Target: ferritin-like domain-containing protein from Paraburkholderia (possibly one domain of it): MTKPNEHLVDWLRDAYAIEKQAESMLKAQSSRLEHYPELRQRIDQHLEETLCQQALLEGCLDRLGSSPSAMKDLTGRIAAFGQAVGGMTMTDEVVRGAMRGYVFEQAELASYTALIAAARAVGDAKAVQCCEQMLPQELEMGRWLLDYLPDIVAAYMSRSADGRDDAKR
Starting design, a nanobody: EVQLQASGGGLVQPGGSLRLSCAASGITSSILFISWYRQAPGKQREVVATIWDDGETTYQDSVEGRFTISRDMAKNTVYLQMNSLKPEDTAVYFCNAIVTFPPLRQYWGQGTQVTVSS

Computed backbone of the complex, before any changes:
């Protein structure tokens, strides 16, 4: 049977892999945005937050005698989930990208919520502290995306109504 | 806001020693841990040692027993004592701080070159 500490370590390694995927996704989103500067700015800010979270998780894993695994493959769960919800569309990429981003943030929020509970169950106060530092940033990013989504939609609809071929990004 | 000043690099023969310093200034009470990273030419940046706010330390396997990370709380300075240096330790060394308040953020010092060669 897997011991509780081994589950915590495995799940922290999974969180690290998810944050590497988030980095790649955020970079791709930022590079494609041309006419939505507030969204790009917030994505760039969250990219910096994501990089900091990677360093924090690495420190936490090092303390537990484990190395982060950028090769640990969680792409099937989080990436596929994000792609399925966001969908591929030619005309409303910015809107669907924002929706996909929100869903991804909710998945991260759930992951850190579960990690905090697991860390408490095994009595690892430093792991609790680490995960608690990341939770507010994911919550704030998710809230921001949801709150700003109507403005993104309004800007998209206005640009599309004017016949602009660049409305989607 | 935290500023980090790294220093102490240089040229040394194999088997030699160097001590790197990372002086922290600004609002330092929220630093959770400070790490030394290194980056050799053509390689990814990697963590070599970390010291937490409660004094706990961790080391990369390849440097354990040779490197010692420590701090002087009065000077807000973290040291990396590097002994028994090998050519593979040649890299640019950076210090990094993870700060928890407010908000969670990391800060980097400028790199300091360490070169180990005969």
């Amino acid at each position: 049977m897997t011991k509780p500490n081994e589950h915590l370590v495995d799940w922290l390694r999974d969180a690290y892999a998810i944050e590497k995927q988030a980095e790649s996704m955020l970079k791709a989103q930022s590079s494609r945005l041309e006419h939505y500067p507030e969204l790009r700015q917030r994505i760039d800010q969250h990219l910096e937050e994501t990089l900091c979270q990677q360093a924090l998780l690495e420190g936490c894993l090092d303390r537990l005698g484990s190395s982060p695994s950028a090769m640990k493959d969680l792409t099937g769960r989080i990436a596929a989930f994000g792609q399925a919800v966001g969908g591929m569309t030619m005309t409303d990429e910015v809107v669907r990208g924002a929706m996909r981003g929100y869903v991804f943030e909710q998945a991260e929020l759930a992951s850190y919520t579960a990690l905090i509970a697991a860390a408490r169950a095994v009595g690892d106060a430093k792991a609790v502290q680490c995960c608690e530092q990341m939770l507010p940033q994911e919550l704030e990013m998710g809230r921001w995306l949801l709150d700003y989504l109507p403005d993104i939609v309004a800007a998209y609809m206005s640009r599309s109504a004017d016949g602009r071929d660049d409305a989607k990004r | 806001e935290v500023q980090l000043q790294a220093s102490g690099g240089g040229l040394v023969q194999p088997g030699g020693s160097l001590r790197l310093s990372c002086a922290a200034s600004g609002i330092t009470s929220s630093i959770l841990f400070i790490s030394w990273y290194r980056q050799a030419p053509g390689k990814q940046r990697e963590v070599v040692a970390t010291i937490w706010d409660d004094g706990e330390t961790t080391y990369q396997d390849s440097v354990e027993g040779r490197f010692t990370i420590s701090r002087d709380m009065a000077k807000n300075t973290v040291y990396l004592q590097m002994n028994s240096l090998k050519p593979e330790d040649t890299a640019v060394y950076f210090c990094n701080a993870i700060v928890t308040f407010p908000p969670l953020r990391q800060y980097w010092g400028q790199g300091t070159q360490v070169t180990v060669s005969s």

Structures and verdicts on binding alike were computed, the verdicts by scoring predicted interfaces; nothing here was measured in a lab.

The first mutant was L32F+F33T, two neighboring mutations in CDR1 of the nanobody (residues are counted straight along each chain). It ranked worse than the template, which at this point was the starting design. L32F swapped one hydrophobic side chain for a larger aromatic one, while F33T replaced an aromatic ring with a small polar group. Neither the template nor the mutant had a reliably modelled position on the target, so there were no contacts to compare and the drop can't be explained from them. Nor can it be assigned to one of the two mutations. The starting design stayed the template.

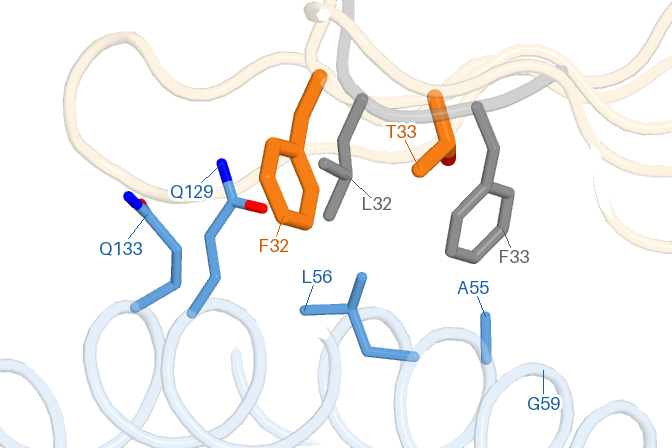
L32F+F33T in close-up, with the old side chains in gray, the new ones in orange and the target's residues, including L56, G59 and Q133, in blue. Here and below, any dashes link polar atoms that lie close in one sampled model; the text follows the consensus of the predictions, so the two can differ.

Next came E56R+L104P, which put a positive charge in place of a negative one in CDR2 and a proline in place of a leucine in CDR3. This mutant was expected to be a stronger binder than the template. The starting design offered no dependable contacts for comparison, but the mutant's could be read. The side chain of R56 hydrogen-bonded to the backbone of the target's R63, although the two positively charged side chains also sat near each other, which is normally unfavorable. P104 lay against the target's L56, Q133 and Q137. A compact, nonpolar proline plausibly suits that surface, but the mutations arrived together, so neither can claim the gain. Both were carried forward in the new template.

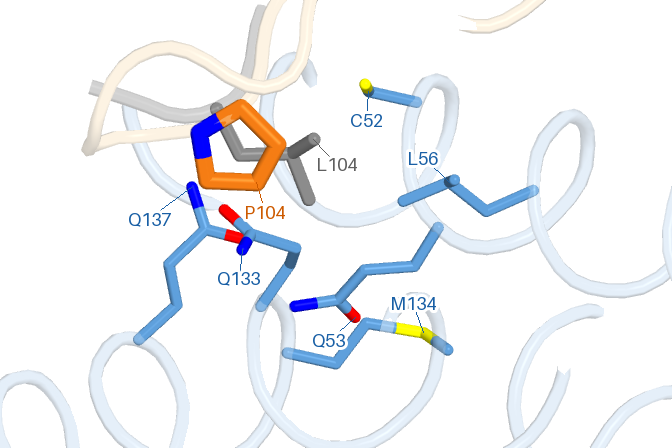
L104P in close-up, with the target's L56, Q133 and Q137 among the residues drawn.

Mutant D53K reversed the charge at another CDR2 position. It ranked far worse than the template. D53 had formed a salt bridge with the target's K126, a pairing of opposite charges. Lysine can't make that bond, and it would bring a second positive charge towards K126, so repulsion is a likely reason for the fall. The mutant had no trustworthy pose of its own, so its actual contacts are unknown. The template kept D53.

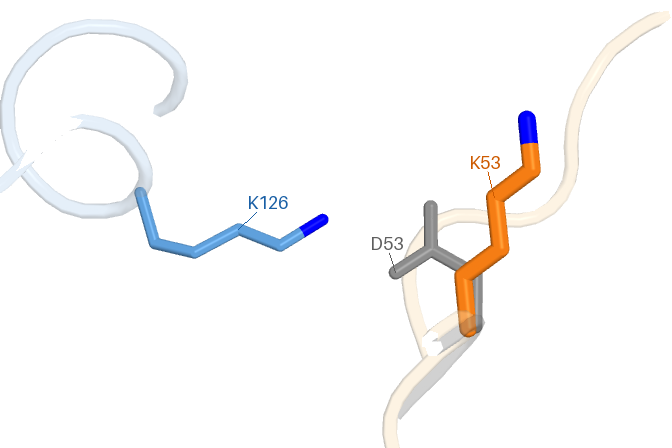
D53K laid onto the template's pose, with the target's K126 drawn.

Mutant L32G cut a CDR1 leucine back to glycine, which has no side chain beyond a hydrogen. It was expected to be a much weaker binder. In the template, L32 made only glancing contact with the target's L56, K126, Q129 and C130. Glycine gives up the leucine's nonpolar bulk, which may have mattered more than those light touches suggest. The model no longer placed the binder with any confidence, so the loss can't be traced contact by contact. L32 stayed.

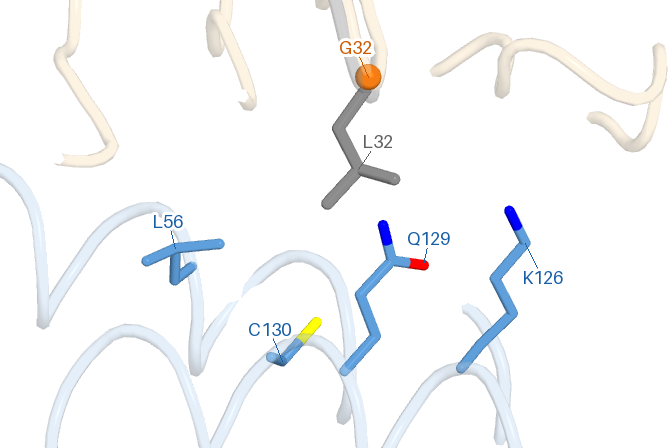
L32G laid onto the template's pose, with the target's L56, K126, Q129 and C130 drawn.

In mutant P102D, a CDR3 proline became a negatively charged aspartate. The mutation was expected to enhance affinity. The contacts don't show why: P102 had only brushed the target's Q133, and D102 held no lasting contact with the target at all. The predicted benefit therefore can't be put down to a new bond made by the aspartate. What it does suggest is that the proline's faint touch on Q133 was dispensable. P102D joined E56R and L104P in the template.

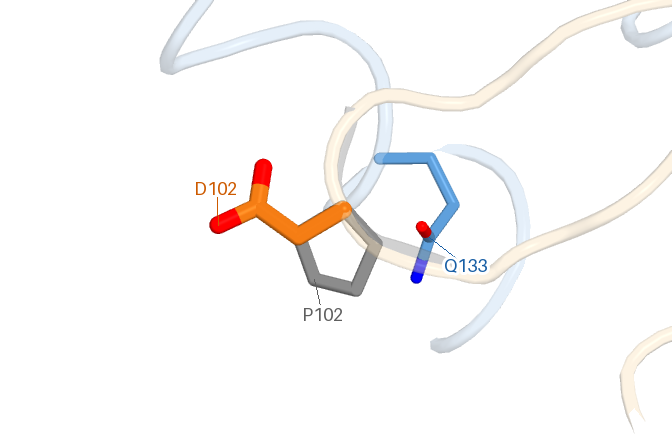
P102D in close-up, with the target's Q133 drawn.

Mutant P104D returned to the CDR3 proline brought in earlier and exchanged it for aspartate. It ranked far worse. P104 had been resting against the target's Q133 and Q137 in the template. Aspartate is about as small, but it is charged where proline is nonpolar, and burying a charge without a partner is costly, which may be the reason. No dependable pose came out for the mutant, so whatever D104 might touch is unknown. The template kept P104.

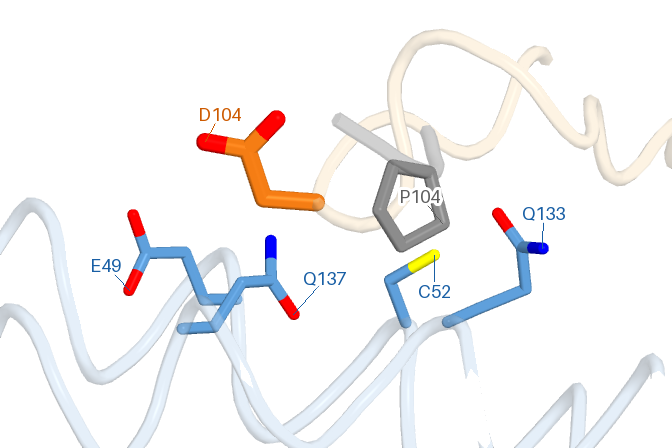
P104D laid onto the template's pose, with the target's Q133 and Q137 among the residues drawn.

Mutant F33E replaced a CDR1 phenylalanine with glutamate. This was expected to reduce affinity greatly. The aromatic ring of F33 had been pressed against the target's L56 and G59, a nonpolar leucine and a glycine with no side chain to speak of. Neither offers a partner for glutamate's negative charge, so the swap probably traded a good hydrophobic contact for a poor polar one. The mutant's own placement was too uncertain to read. F33 remained.

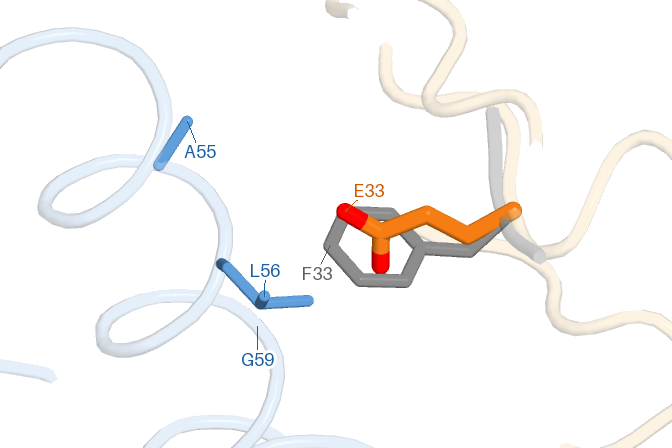
F33E laid onto the template's pose, with the target's A55, L56 and G59 drawn.

Mutant F33Y was a much gentler change at the same position, keeping the aromatic ring and adding a hydroxyl group. It, too, ranked far worse than the template. The old contacts were again those of F33 with the target's L56 and G59. Tyrosine could in principle still cover both, so the likely objection is to the hydroxyl, which is polar and needs extra room. That is tentative, since the mutant's modelled position wasn't reliable enough to show where the group went. The template was unchanged.

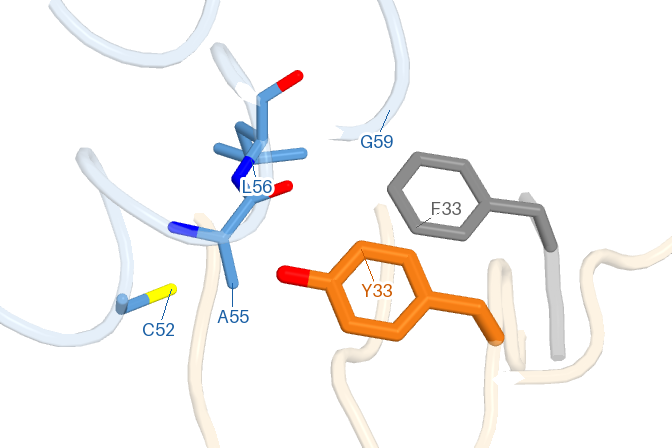
F33Y in close-up, with the target's L56 and G59 among the residues drawn.

Mutant R105W exchanged a CDR3 arginine for tryptophan, giving up a positive charge for a large aromatic side chain. It was expected to be a much weaker binder. R105 had done little visible work in the template, just grazing the target's C52. So slight a contact doesn't account for so large a drop, and the mutant had no dependable pose to fill the gap. The added bulk may have been hard to fit, but that is a guess. R105 was retained.

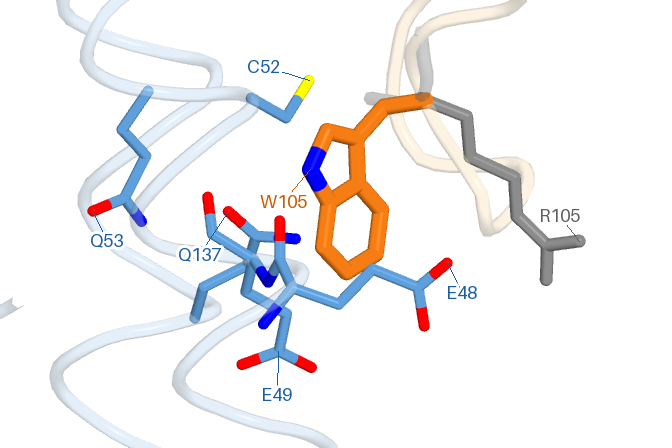
R105W laid onto the template's pose, with the target's C52 and Q137 among the residues drawn.

Mutant P104N put asparagine, polar but uncharged, where the CDR3 proline had been. The mutant ranked far worse. The contacts at stake were P104's with the target's Q133 and Q137. Asparagine could in principle hydrogen-bond with glutamines, yet the prediction didn't reward it. Like aspartate, it lacks proline's nonpolar, rigid ring, and that shared difference is a reasonable explanation. The model gave no firm position for N104. P104 stayed in the template.

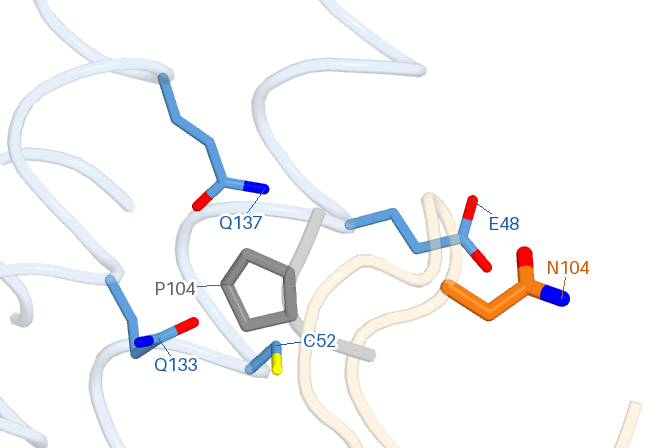
P104N laid onto the template's pose, with the target's Q133 and Q137 among the residues drawn.

Mutant T100S+P104I made two changes in CDR3: threonine lost a methyl group in becoming serine, and proline gave way to the larger, branched isoleucine. Together they were expected to reduce affinity greatly. In the template, T100 and P104 both lay against the target's Q133, and P104 also reached Q137. The pair altered the shape of the surface facing Q133, which may have upset the fit. How much each mutation contributed can't be told from this mutant, and it had no confident placement. Neither was kept.

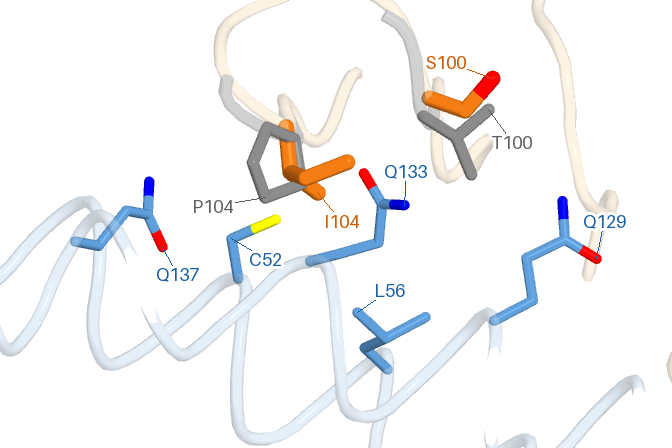
T100S+P104I laid onto the template's pose, with the target's Q133 and Q137 among the residues drawn.

Mutant R105S replaced the same CDR3 arginine as before, this time with a small, neutral serine. It ranked far worse than the template. Again, the only contact to lose was R105's light touch on the target's C52, too little to explain the result. Serine and tryptophan differ greatly in size, but both lack arginine's positive charge, so the charge may matter in some way the contacts don't show. With the mutant's pose unsettled, that stays open. The template kept R105.

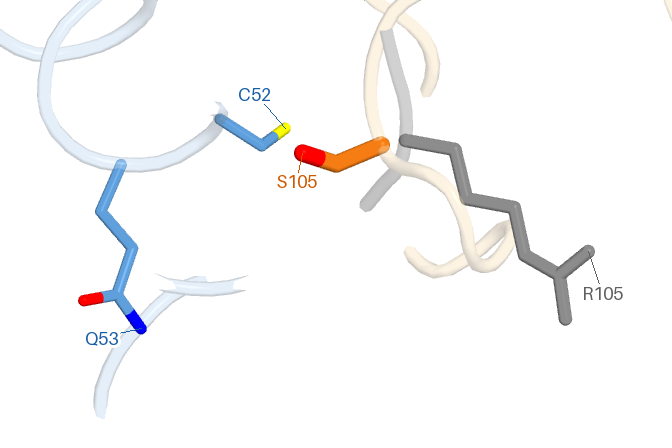
R105S laid onto the template's pose, with the target's C52 and Q53 drawn.

Mutant D53T put a neutral threonine at the CDR2 position where lysine had been tried. It was expected to be a much weaker binder. Threonine is polar but has no charge, so it can't replace D53's salt bridge with the target's K126. Unlike lysine, it adds no repulsion, which suggests that losing the negative charge is enough to do harm. No reliable pose was available to show what T53 did instead. D53 was left in place.

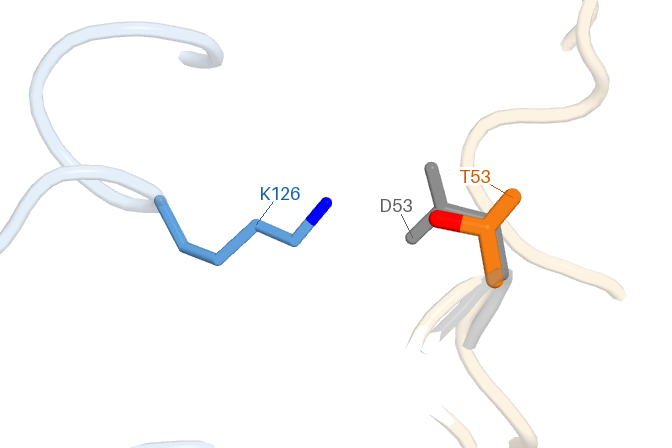
D53T laid onto the template's pose, with the target's K126 drawn.

Mutant W52F swapped a CDR2 tryptophan for phenylalanine, aromatic but smaller. The mutant ranked far worse. W52 had been spread over a broad patch of the target: G59, C60, R63, K126 and C130. Phenylalanine's single ring has less surface than tryptophan's double one and probably couldn't cover the same area. The modelled position of the mutant was too doubtful to say which of those contacts survived. W52 remained in the template.

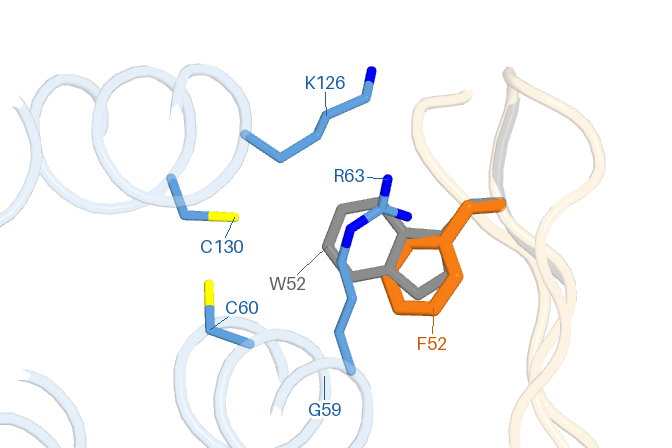
W52F laid onto the template's pose, with the target's G59, C60, R63, K126 and C130 drawn.

Mutant T100A trimmed the CDR3 threonine to alanine, removing its hydroxyl and one methyl group. This was expected to reduce affinity greatly. T100 had been in contact with the target's Q133. Alanine is smaller and can't hydrogen-bond through its side chain, so it would probably leave that glutamine less well covered. Here T100 was changed alone, so the predicted loss belongs to this position, though the mutant's uncertain pose hides the details. The template kept T100.

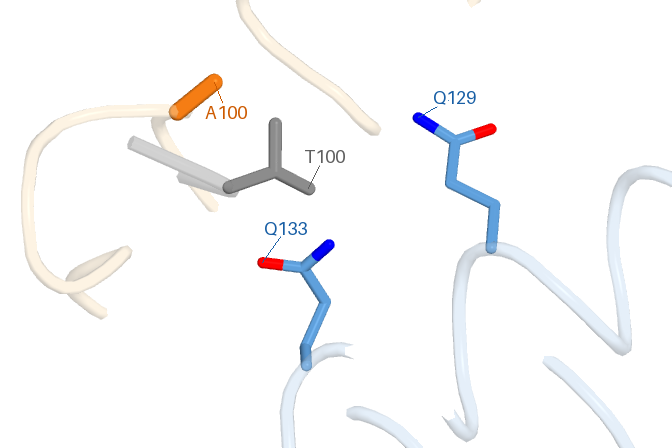
T100A laid onto the template's pose, with the target's Q129 and Q133 drawn.

Mutant P103S replaced the middle proline of the CDR3 stretch with serine, which is small, polar and less rigid. It was expected to be a much stronger binder. The contacts at this position hardly explain that: P103 had just touched the target's Q137, and S103 did the same. One possibility is that losing a rigid proline let the loop settle better, but the contacts neither confirm nor exclude it. P103S was added to the template.

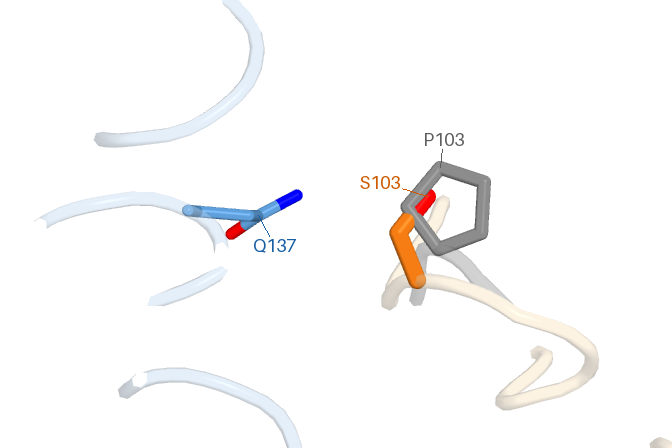
P103S in close-up, with the target's Q137 drawn.

Mutant W52V put valine, a small nonaromatic side chain, in place of the CDR2 tryptophan. It ranked far worse than the template. The contacts to lose were the same broad set on the target: G59, C60, R63, K126 and C130. Valine is nonpolar but much smaller than tryptophan, and smaller than phenylalanine too, so loss of covering surface fits both results at this position. The mutant's placement was again unreliable. The mutation was dropped.

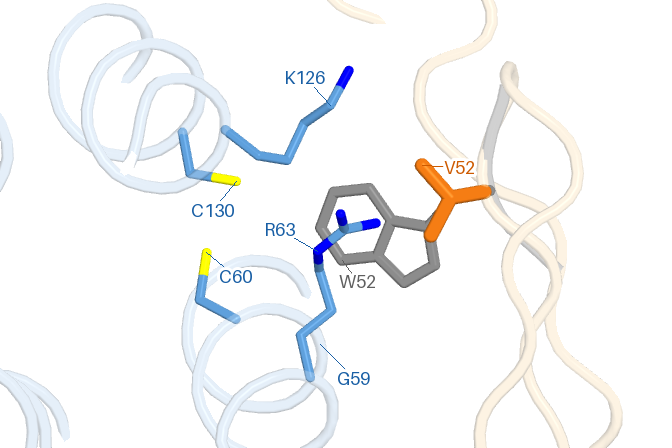
W52V laid onto the template's pose, with the target's G59, C60, R63, K126 and C130 drawn.

The overall best was therefore the template carrying E56R, L104P, P102D and P103S, which ranked far better than the starting design. Its modelled interface is held with moderate confidence.

Final design: EVQLQASGGGLVQPGGSLRLSCAASGITSSILFISWYRQAPGKQREVVATIWDDGRTTYQDSVEGRFTISRDMAKNTVYLQMNSLKPEDTAVYFCNAIVTFDSPRQYWGQGTQVTVSS

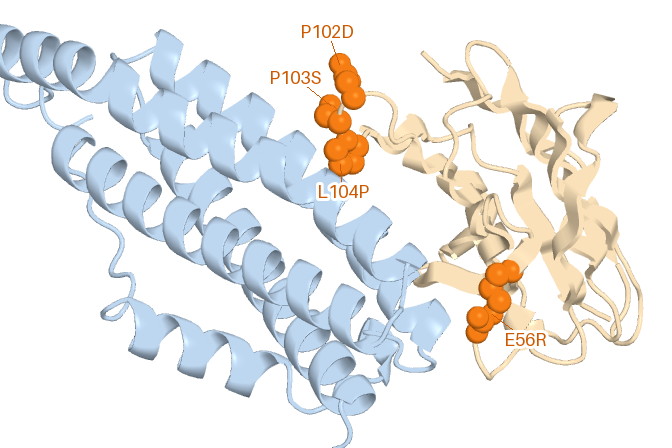
The whole final complex, with the target in pale blue, the binder in pale orange and the side chains that differ from the start as orange spheres.

What the predictions favor against this target is a binder that lays CDR1, CDR2 and CDR3 across its helices, with a few positions that tolerate little change. Position 52 wants a tryptophan, broad enough to cover G59, C60, R63, K126 and C130; the smaller phenylalanine and valine both fell far behind. Position 53 wants a negative charge for K126, and neither a neutral nor a positive side chain would do. D54 forms a similar salt bridge with R63, though it was never varied. R56 hydrogen-bonds to the backbone of R63 despite the like charges nearby, but it came in with L104P, so its own value is unproven.

In CDR1, position 33 favors a plain phenylalanine against L56 and G59; a charge, or even an added hydroxyl, is best avoided. Position 32 favors leucine over glycine, while phenylalanine there was tried only alongside F33T and remains unsettled.

In CDR3, keep threonine at 100, facing Q133, and proline at 104, where the final model has it against L56, Q133 and Q137, with its backbone hydrogen-bonded to Q137. Aspartate and asparagine at 104 each ranked far worse; isoleucine did so only together with T100S, so the case against it is weaker. Keep arginine at 105 as well, even though its contact is too slight to say why. Positions 102 and 103 are where change paid off, with aspartate and serine in place of prolines, for reasons the contacts leave open. V47, T58, I98 and Q106 also touch the target in the final model, on E58, D62, L56 and C52 respectively, but none was tested, so their importance is still a guess.